User: An exposed valine on a helix of the DUF465 domain-containing protein from Alphaproteobacteria lies beneath a cluster of this nanobody's side chains. How do the two proteins meet?

Target: MPDPEALAEIEQRIAIIRDNLRELVEQAAGYSGAADEELNSDRIANQQARLDALLKERDELLKQ

Starting nanobody: ELQLVESGGGLVQAGGSLTVSCAASGFTDSDLPSHWSRQAPGKERELVATIFFEDYKTYADTVKGRFTISRDNAKNTLYLQMNSLKPEDTAMYYCARLAYGGGWRYYWGQGTQVTVSG

This is the structural model for those sequences.
């Protein structure tokens, strides 16, 4: 059984990153400048990589 | 060459349903963020729905409960199921997908028109 406090903490961190991603994608839908689009897209890719790592950590925790 | 092609748009009665599709070609990673946006005449483009890793989905408040975003990674295709359509949903619908091609950027389709009458 996974530690409920550890699972809750990871879920909270995941929720924060997902909220960040939602805001970044909303901004991307409105962009018209190439430089602003590239910076925004780079930020989205970085947040996605961080989310992937957290999801793997959660999966490992759930196996306990 | 990276390409996105939307299809499935058309004329539909208010209260009706429609599914639009976005076929992707040339993309190597099917789990990257993808979204549908729409633009009505005289209005700014607005985000409609987004799908992220592990099918985490977000929706604009104006479409929640009526629209569903989904994807079939085997077919490299993004979908938007639209139910309980309203005249206010009339717009050109665009799909977009994040990809790396000398830098991170969103690739966009040419759009598919959805017109809701009544």
């Amino acid at each position: 059984m996974p530690d409920p406090e550890a699972l809750a903490e990871i879920e909270q961190r995941i929720a924060i990153i997902r909220d960040n991603l939602r805001e970044l994608v909303e901004q991307a839908a409105g962009y018209s400048g190439a430089a602003d689009e590239e910076l925004n897209s780079d930020r989205i890719a970085n947040q996605q990589a961080r989310l992937d790592a957290l999801l793997k950590e959660r999966d490992e925790l759930l196996k306990q | 060459e990276l390409q996105l092609v939307e299809s499935g748009g058309g004329l539909v009665q208010a209260g009706g349903s429609l599914t639009v599709s976005c076929a992707a070609s040339g993309f190597t990673d099917s789990d990257l963020p993808s979204h549908w946006s729409r633009q009505a005449p005289g209005k700014e483009r607005e985000l409609v729905a987004t799908i992220f890793f592990e099918d985490y989905k977000t929706y604009a408040d104006t479409v929640k409960g009526r629209f569903t975003i989904s994807r079939d990674n085997a077919k490299n295709t993004l979908y938007l199921q639209m139910n309980s359509l309203k005249p206010e949903d009339t717009a050109m619908y665009y799909c977009a997908r994040l990809a790396y091609g000398g830098g991170w950027r969103y690739y966009w389709g040419q759009g598919t028109q959805v017109t809701v009458s009544g």

Model: With each chain numbered sequentially, that is target Val25, covered by binder His35, Leu47, Thr50 and Phe52. CDR3 rests against target Ser41, Ile44 and Ala45, while CDR2 reaches target Arg18, Leu55 and Arg58. All structures and binding changes here are computed, with no measurement to confirm them. Each round is compared with the baseline, the best design so far.

User: Is the nanobody's Pro33→Ser variant worse at binding than the baseline?

Model: No, they are predicted to be comparable, so proline stays. It rests on target Gln48, whereas serine only grazes Gln48 and Val25. Binder Glu54 also loses its salt bridge to target Arg58, without evident cost.

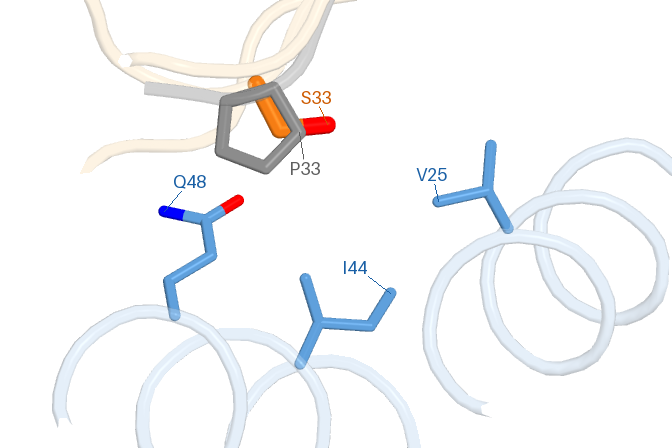
Pro33→Ser near target Val25, Ile44 and Gln48, with the old side chain gray, the new one orange and target residues blue. Throughout, dashed lines are the polar contacts of just the one model drawn; some don't hold up in repeat predictions, and the text doesn't count them.

User: True or false: Phe52→Val/Phe53→Asn strengthens binding.

Model: False; predicted binding gets weaker. In the baseline, Phe52 covers target Leu21 and Val25, and Phe53 meets target Gln48 and Asp52. The variant cannot be placed reliably, so the cause is uncertain.

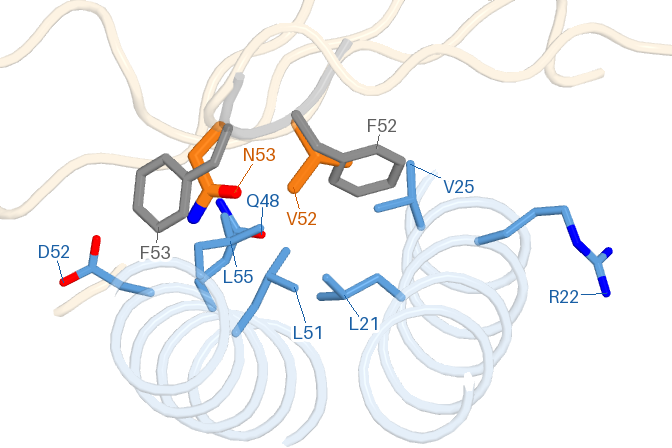
Phe52→Val/Phe53→Asn laid onto the earlier pose, near target Leu21, Val25, Gln48 and Asp52.

User: Would you expect Arg105→Lys to help the binder engage?

Model: No, modelled engagement seems unaffected. This CDR3 arginine only brushes target Glu37 and Ser41, and lysine keeps the charge and a faint touch on Ser41.

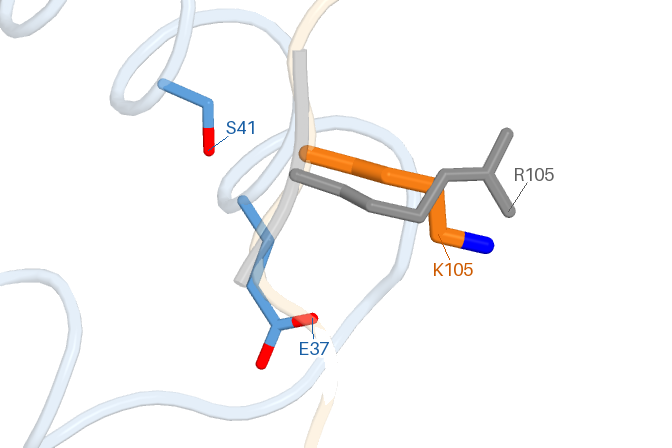
Arg105→Lys beside target Glu37 and Ser41.

User: Is Leu32→Asn worse than the baseline?

Model: No, the predictions are comparable. This CDR1 leucine has no lasting target contact, and asparagine hardly reaches target Gln48. The starting design remains the baseline.

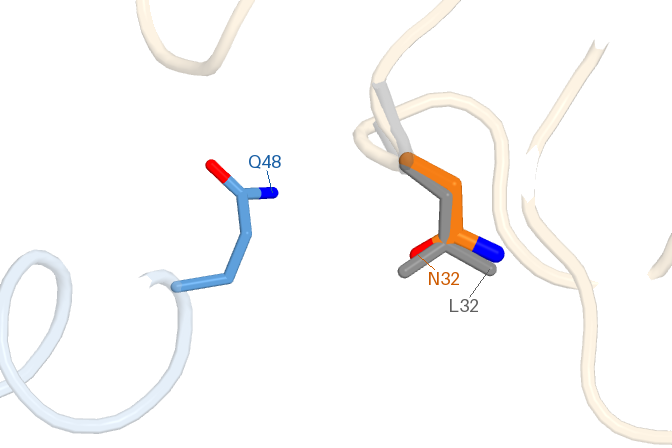
Leu32→Asn beside target Gln48.

User: True or false: Leu98→Phe strengthens binding.

Model: True, predicted binding improves, and Phe98 joins the baseline. Both side chains sit on target Ser41, Ile44 and Ala45, but the larger ring probably fills that patch better. Binder Tyr106 gains contact with target Val25, although binder Pro33, Phe53 and Trp104 give up some packing.

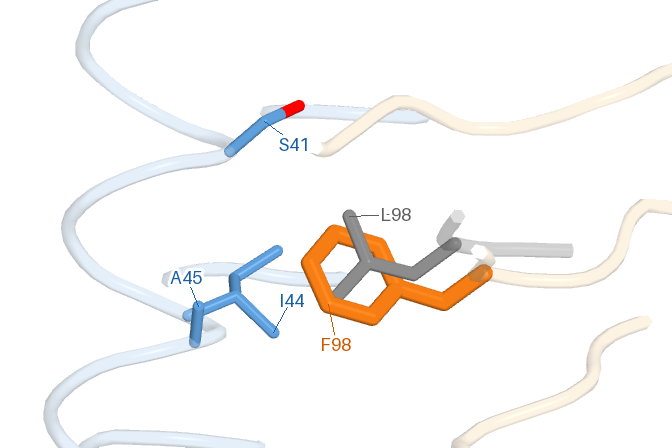
Leu98→Phe against target Ser41, Ile44 and Ala45.

User: Would you expect Phe52→Asp/Tyr56→Phe to help?

Model: No, computed engagement is about the same, so neither is kept. Aspartate trades packing on target Leu21 and Val25 for a salt bridge with target Arg18, which either ring at binder position 56 also contacts. Gains and losses may cancel.

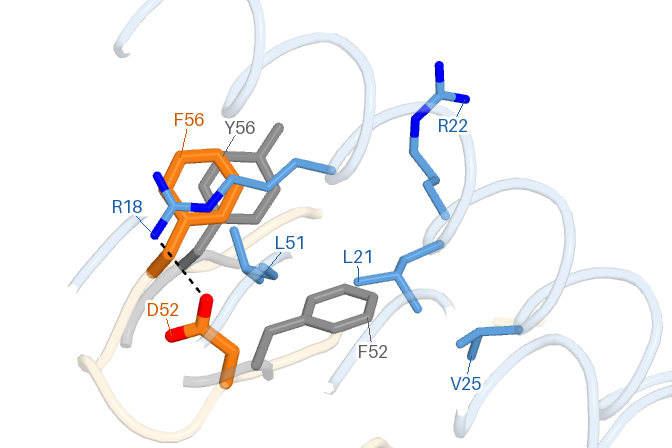
Phe52→Asp/Tyr56→Phe near target Arg18, Leu21, Arg22 and Val25.

User: Is Asp31→Asn/Phe53→Ala worse than the baseline?

Model: No, it is predicted to be far better, and both mutations carry forward. Binder Asp31 has no stable partner, whereas Asn31 makes a backbone hydrogen bond with target Gln48. Alanine only skims target Leu55, where the ring packs before the change. Binder Leu32 now settles on target Gln48, and binder Pro33 on target Val25. Shedding charge and bulk may let CDR1 seat better, but this round cannot divide the credit.

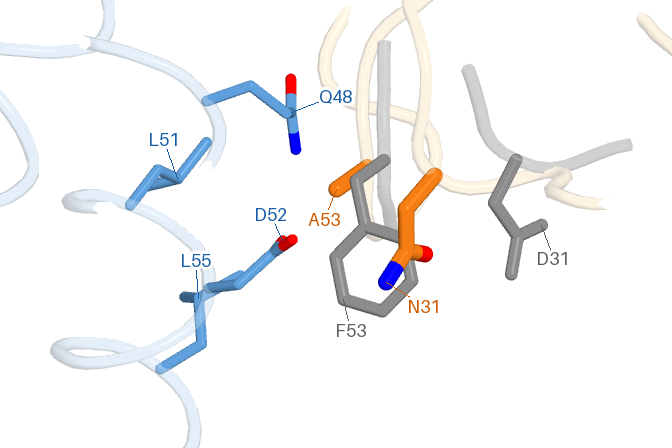
Asp31→Asn/Phe53→Ala near target Gln48, Leu51, Asp52 and Leu55.

User: True or false: Glu54→Asp/Phe98→Leu strengthens binding.

Model: False; modelled binding gets far weaker. Glu54 bridges target Arg18 and Arg58, but the shorter aspartate reaches only Arg18. Leucine keeps the same neighbours as the ring while undoing an earlier gain, and binder Asn31 loses its hydrogen bond. Both mutations may contribute.

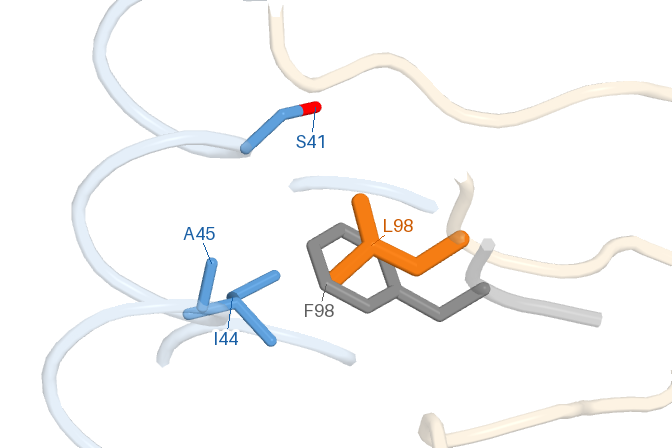
Phe98→Leu against target Ser41, Ile44 and Ala45.

User: Would you expect Leu32→Phe/Tyr106→Gln to help?

Model: No, predicted engagement seems unaffected, and the baseline stands. Either residue at position 32 lies on target Gln48. Glutamine gives up the tyrosine's packing on target Val25 and Ile44 but hydrogen-bonds to the backbone of target Ala28. That bond, with one from binder Asn31 to target Asp52, may compensate.

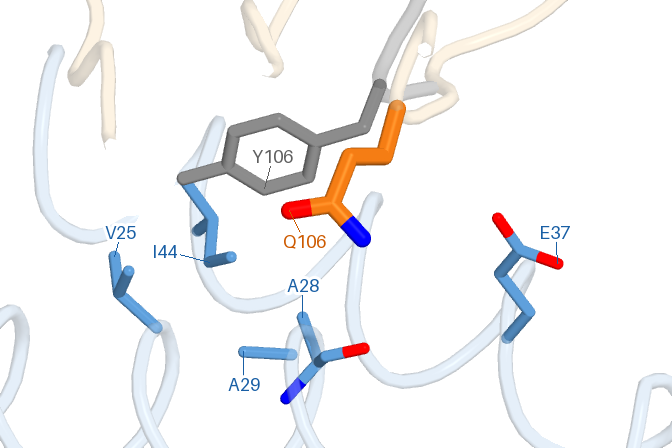
Tyr106→Gln near target Val25, Ala28 and Ile44.

User: Is Asn31→Leu/Thr50→Ile worse than the baseline?

Model: Yes, far worse in the predictions. Leucine loses the hydrogen bond to target Gln48. Isoleucine keeps threonine's contact with target Val25 and adds Arg22, but binder Pro33 and Leu47 come off Val25, and binder Arg45 loses its bond to the backbone of target Ala29. That suggests crowding.

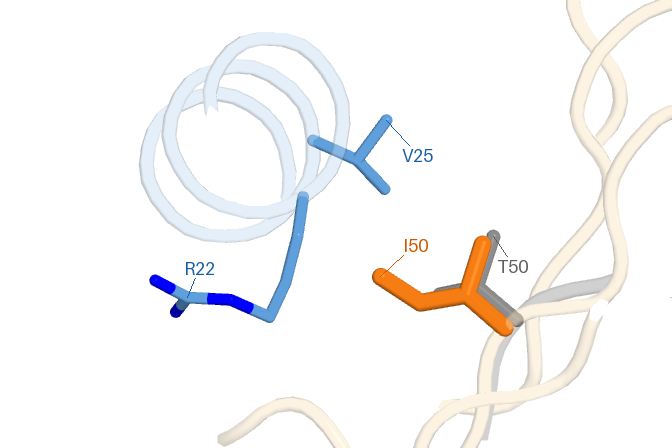
Thr50→Ile beside target Arg22 and Val25.

User: True or false: Asn31→Leu alone strengthens binding.

Model: False; computed binding gets weaker. The bond to target Gln48 disappears again, as does binder Pro33's contact with target Val25, so asparagine may help position CDR1. The drop is smaller than in the previous round, implying that Thr50→Ile adds harm there.

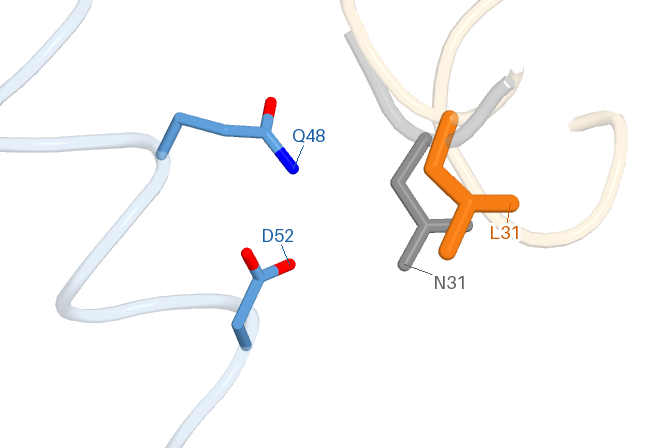
Asn31→Leu near target Gln48 and Asp52.

User: Would you expect Phe98→Tyr to help?

Model: No, it is expected to hinder engagement. The ring still covers target Ser41, Ile44 and Ala45, and adds hydrogen bonds to the backbone of Ser41 and Ala45. Those bonds may not repay the cost of stripping water from the hydroxyl and fitting it in.

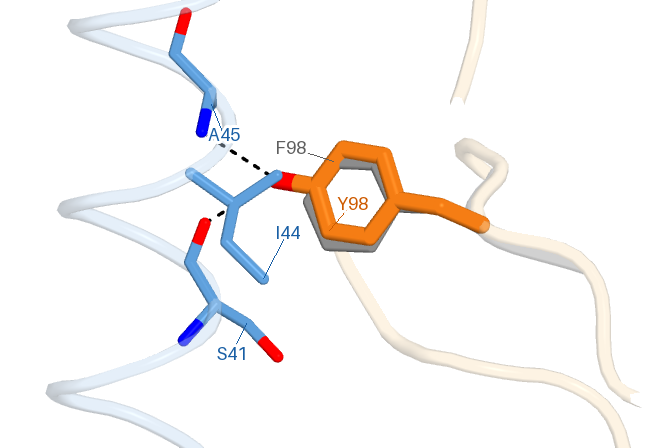
Phe98→Tyr against target Ser41, Ile44 and Ala45.

User: Is Asn31→Asp/Phe98→Gly worse than the baseline?

Model: Yes, predicted binding is far worse. Glycine has no side chain to cover target Ser41, Ile44 and Ala45, and aspartate loses the bond to target Gln48. Each loss plausibly matters, though their shares are unknown.

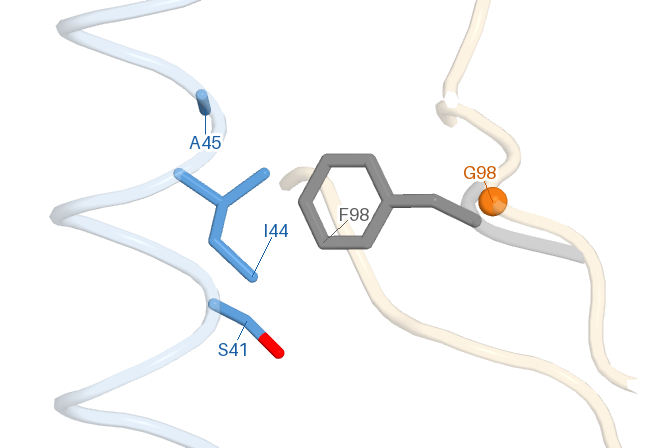
Phe98→Gly near target Ser41, Ile44 and Ala45.

User: True or false: Glu54→Leu/Tyr106→Arg strengthens binding.

Model: False; modelled binding weakens. Leucine still touches target Leu55 but cannot form salt bridges with target Arg18 and Arg58. The new arginine pairs with target Glu37 and bonds to the backbone of target Ala28, yet leaves target Val25 and Ile44. The added polar contacts apparently fall short of the losses.

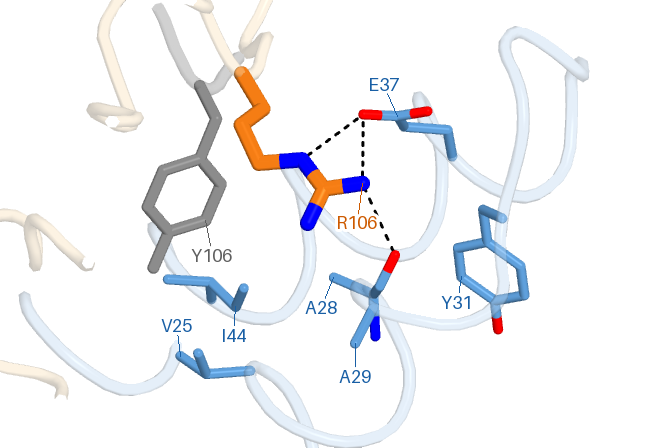
Tyr106→Arg near target Val25, Ala28, Glu37 and Ile44.

User: Would you expect Glu54→Trp to help?

Model: No, it is predicted to hinder engagement severely. A bulky neutral ring cannot replace glutamate's salt bridges to target Arg18 and Arg58. No dependable structure emerges for the variant, so that explanation is tentative.

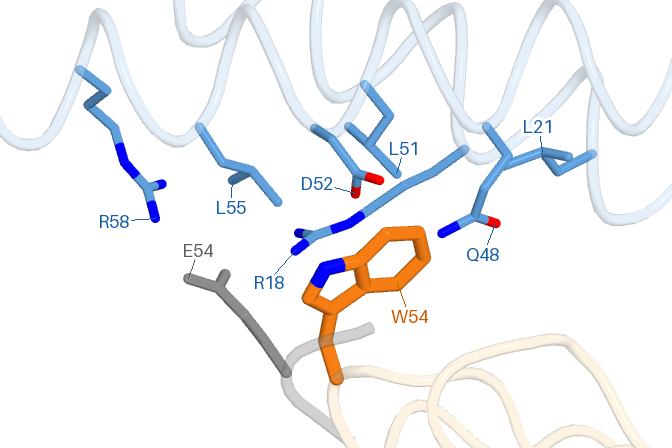
Glu54→Trp near target Arg18, Leu55 and Arg58.

User: Is Trp104→Tyr worse than the baseline?

Model: No, they are computed to be comparable, and tryptophan stays. It lies on target Ser41 and Ala45, while tyrosine keeps only Ala45. Binder Asn31 gains a hydrogen bond to target Asp52, and the smaller ring appears sufficient.

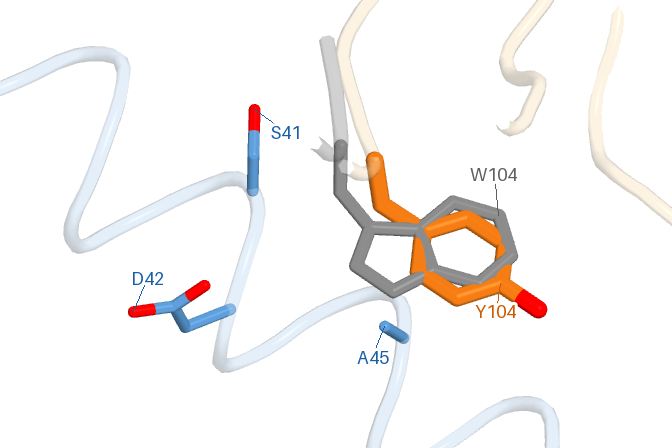
Trp104→Tyr beside target Ser41, Asp42 and Ala45.

User: True or false: Tyr106→Phe strengthens binding.

Model: True, predicted binding improves, and Phe106 enters the baseline. Both rings meet target Val25, Ala28 and Ile44, so the contacts alone do not explain the gain. This nonpolar patch may prefer a ring without a hydroxyl.

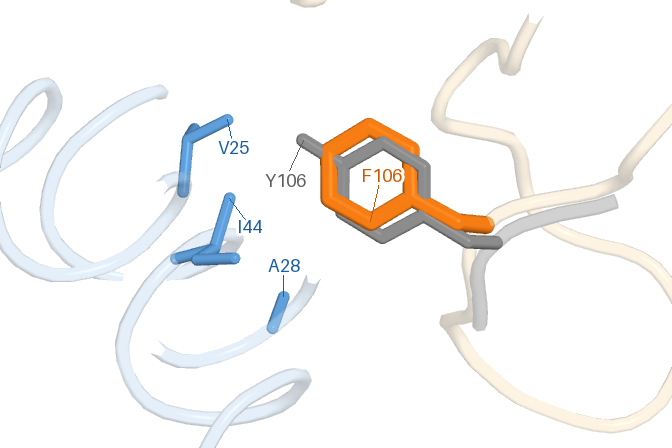
Tyr106→Phe against target Val25, Ala28 and Ile44.

User: Would you expect Glu54→Ser to help?

Model: No, it is expected to hinder engagement, so glutamate stays. Serine loses the salt bridges and only grazes target Arg18 and Leu55, while binder Pro33 slips off target Val25. It probably lacks both the charge and the reach needed here.

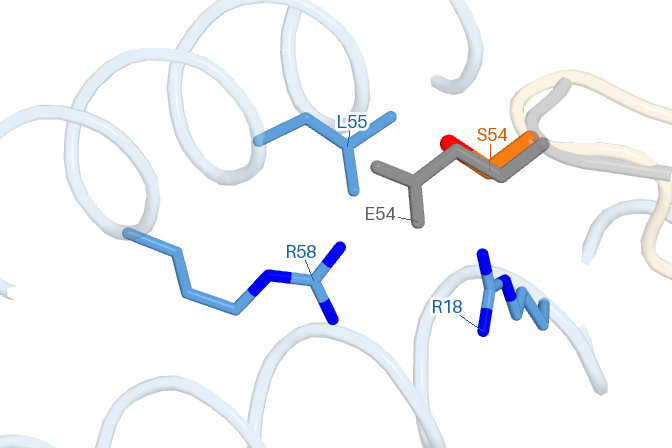
Glu54→Ser near target Arg18, Leu55 and Arg58.

User: Which design ranks highest overall?

Model: The one carrying Asp31→Asn/Phe53→Ala/Leu98→Phe/Tyr106→Phe. It is predicted to bind far better than the start, and its interface is modelled with confidence.

Final nanobody: ELQLVESGGGLVQAGGSLTVSCAASGFTDSNLPSHWSRQAPGKERELVATIFAEDYKTYADTVKGRFTISRDNAKNTLYLQMNSLKPEDTAMYYCARFAYGGGWRFYWGQGTQVTVSG

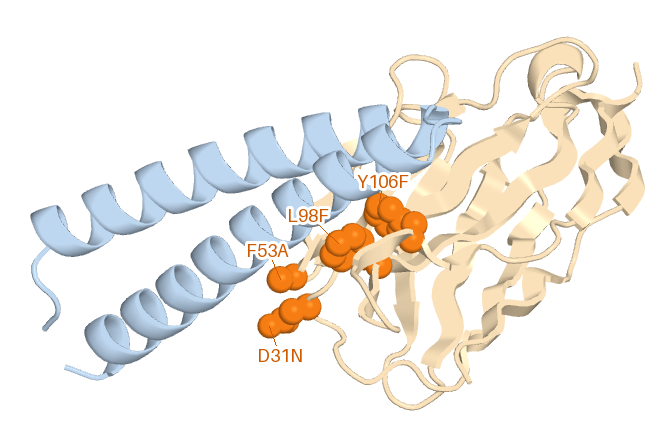
The whole final complex, with the target pale blue, the binder pale orange and side chains that differ from the start as orange spheres.

User: What does this target want from a binder?

Model: The predictions favor phenylalanine at CDR3 positions 98 and 106, the first over target Ser41, Ile44 and Ala45, the second over target Val25, Ala28 and Ile44. Tyrosine ranks lower at both, even where it adds hydrogen bonds.

In CDR2 they favor glutamate at 54, long enough to bridge target Arg18 and Arg58 despite the like charge of target Asp59 nearby. They also favor asparagine at binder position 31, beside target Gln48, together with a small alanine at binder position 53.

Around target Val25, binder Pro33, His35, Leu47, Thr50 and Phe52 supply the packing, while framework Arg45 and Trp108 hold target Ala29. Binder positions 32, 33, 104 and 105 tolerate the substitutions tried. The choices to avoid are uncharged residues at 54, leucine at 31, smaller or hydroxyl-bearing side chains at 98, and probably extra bulk at 50.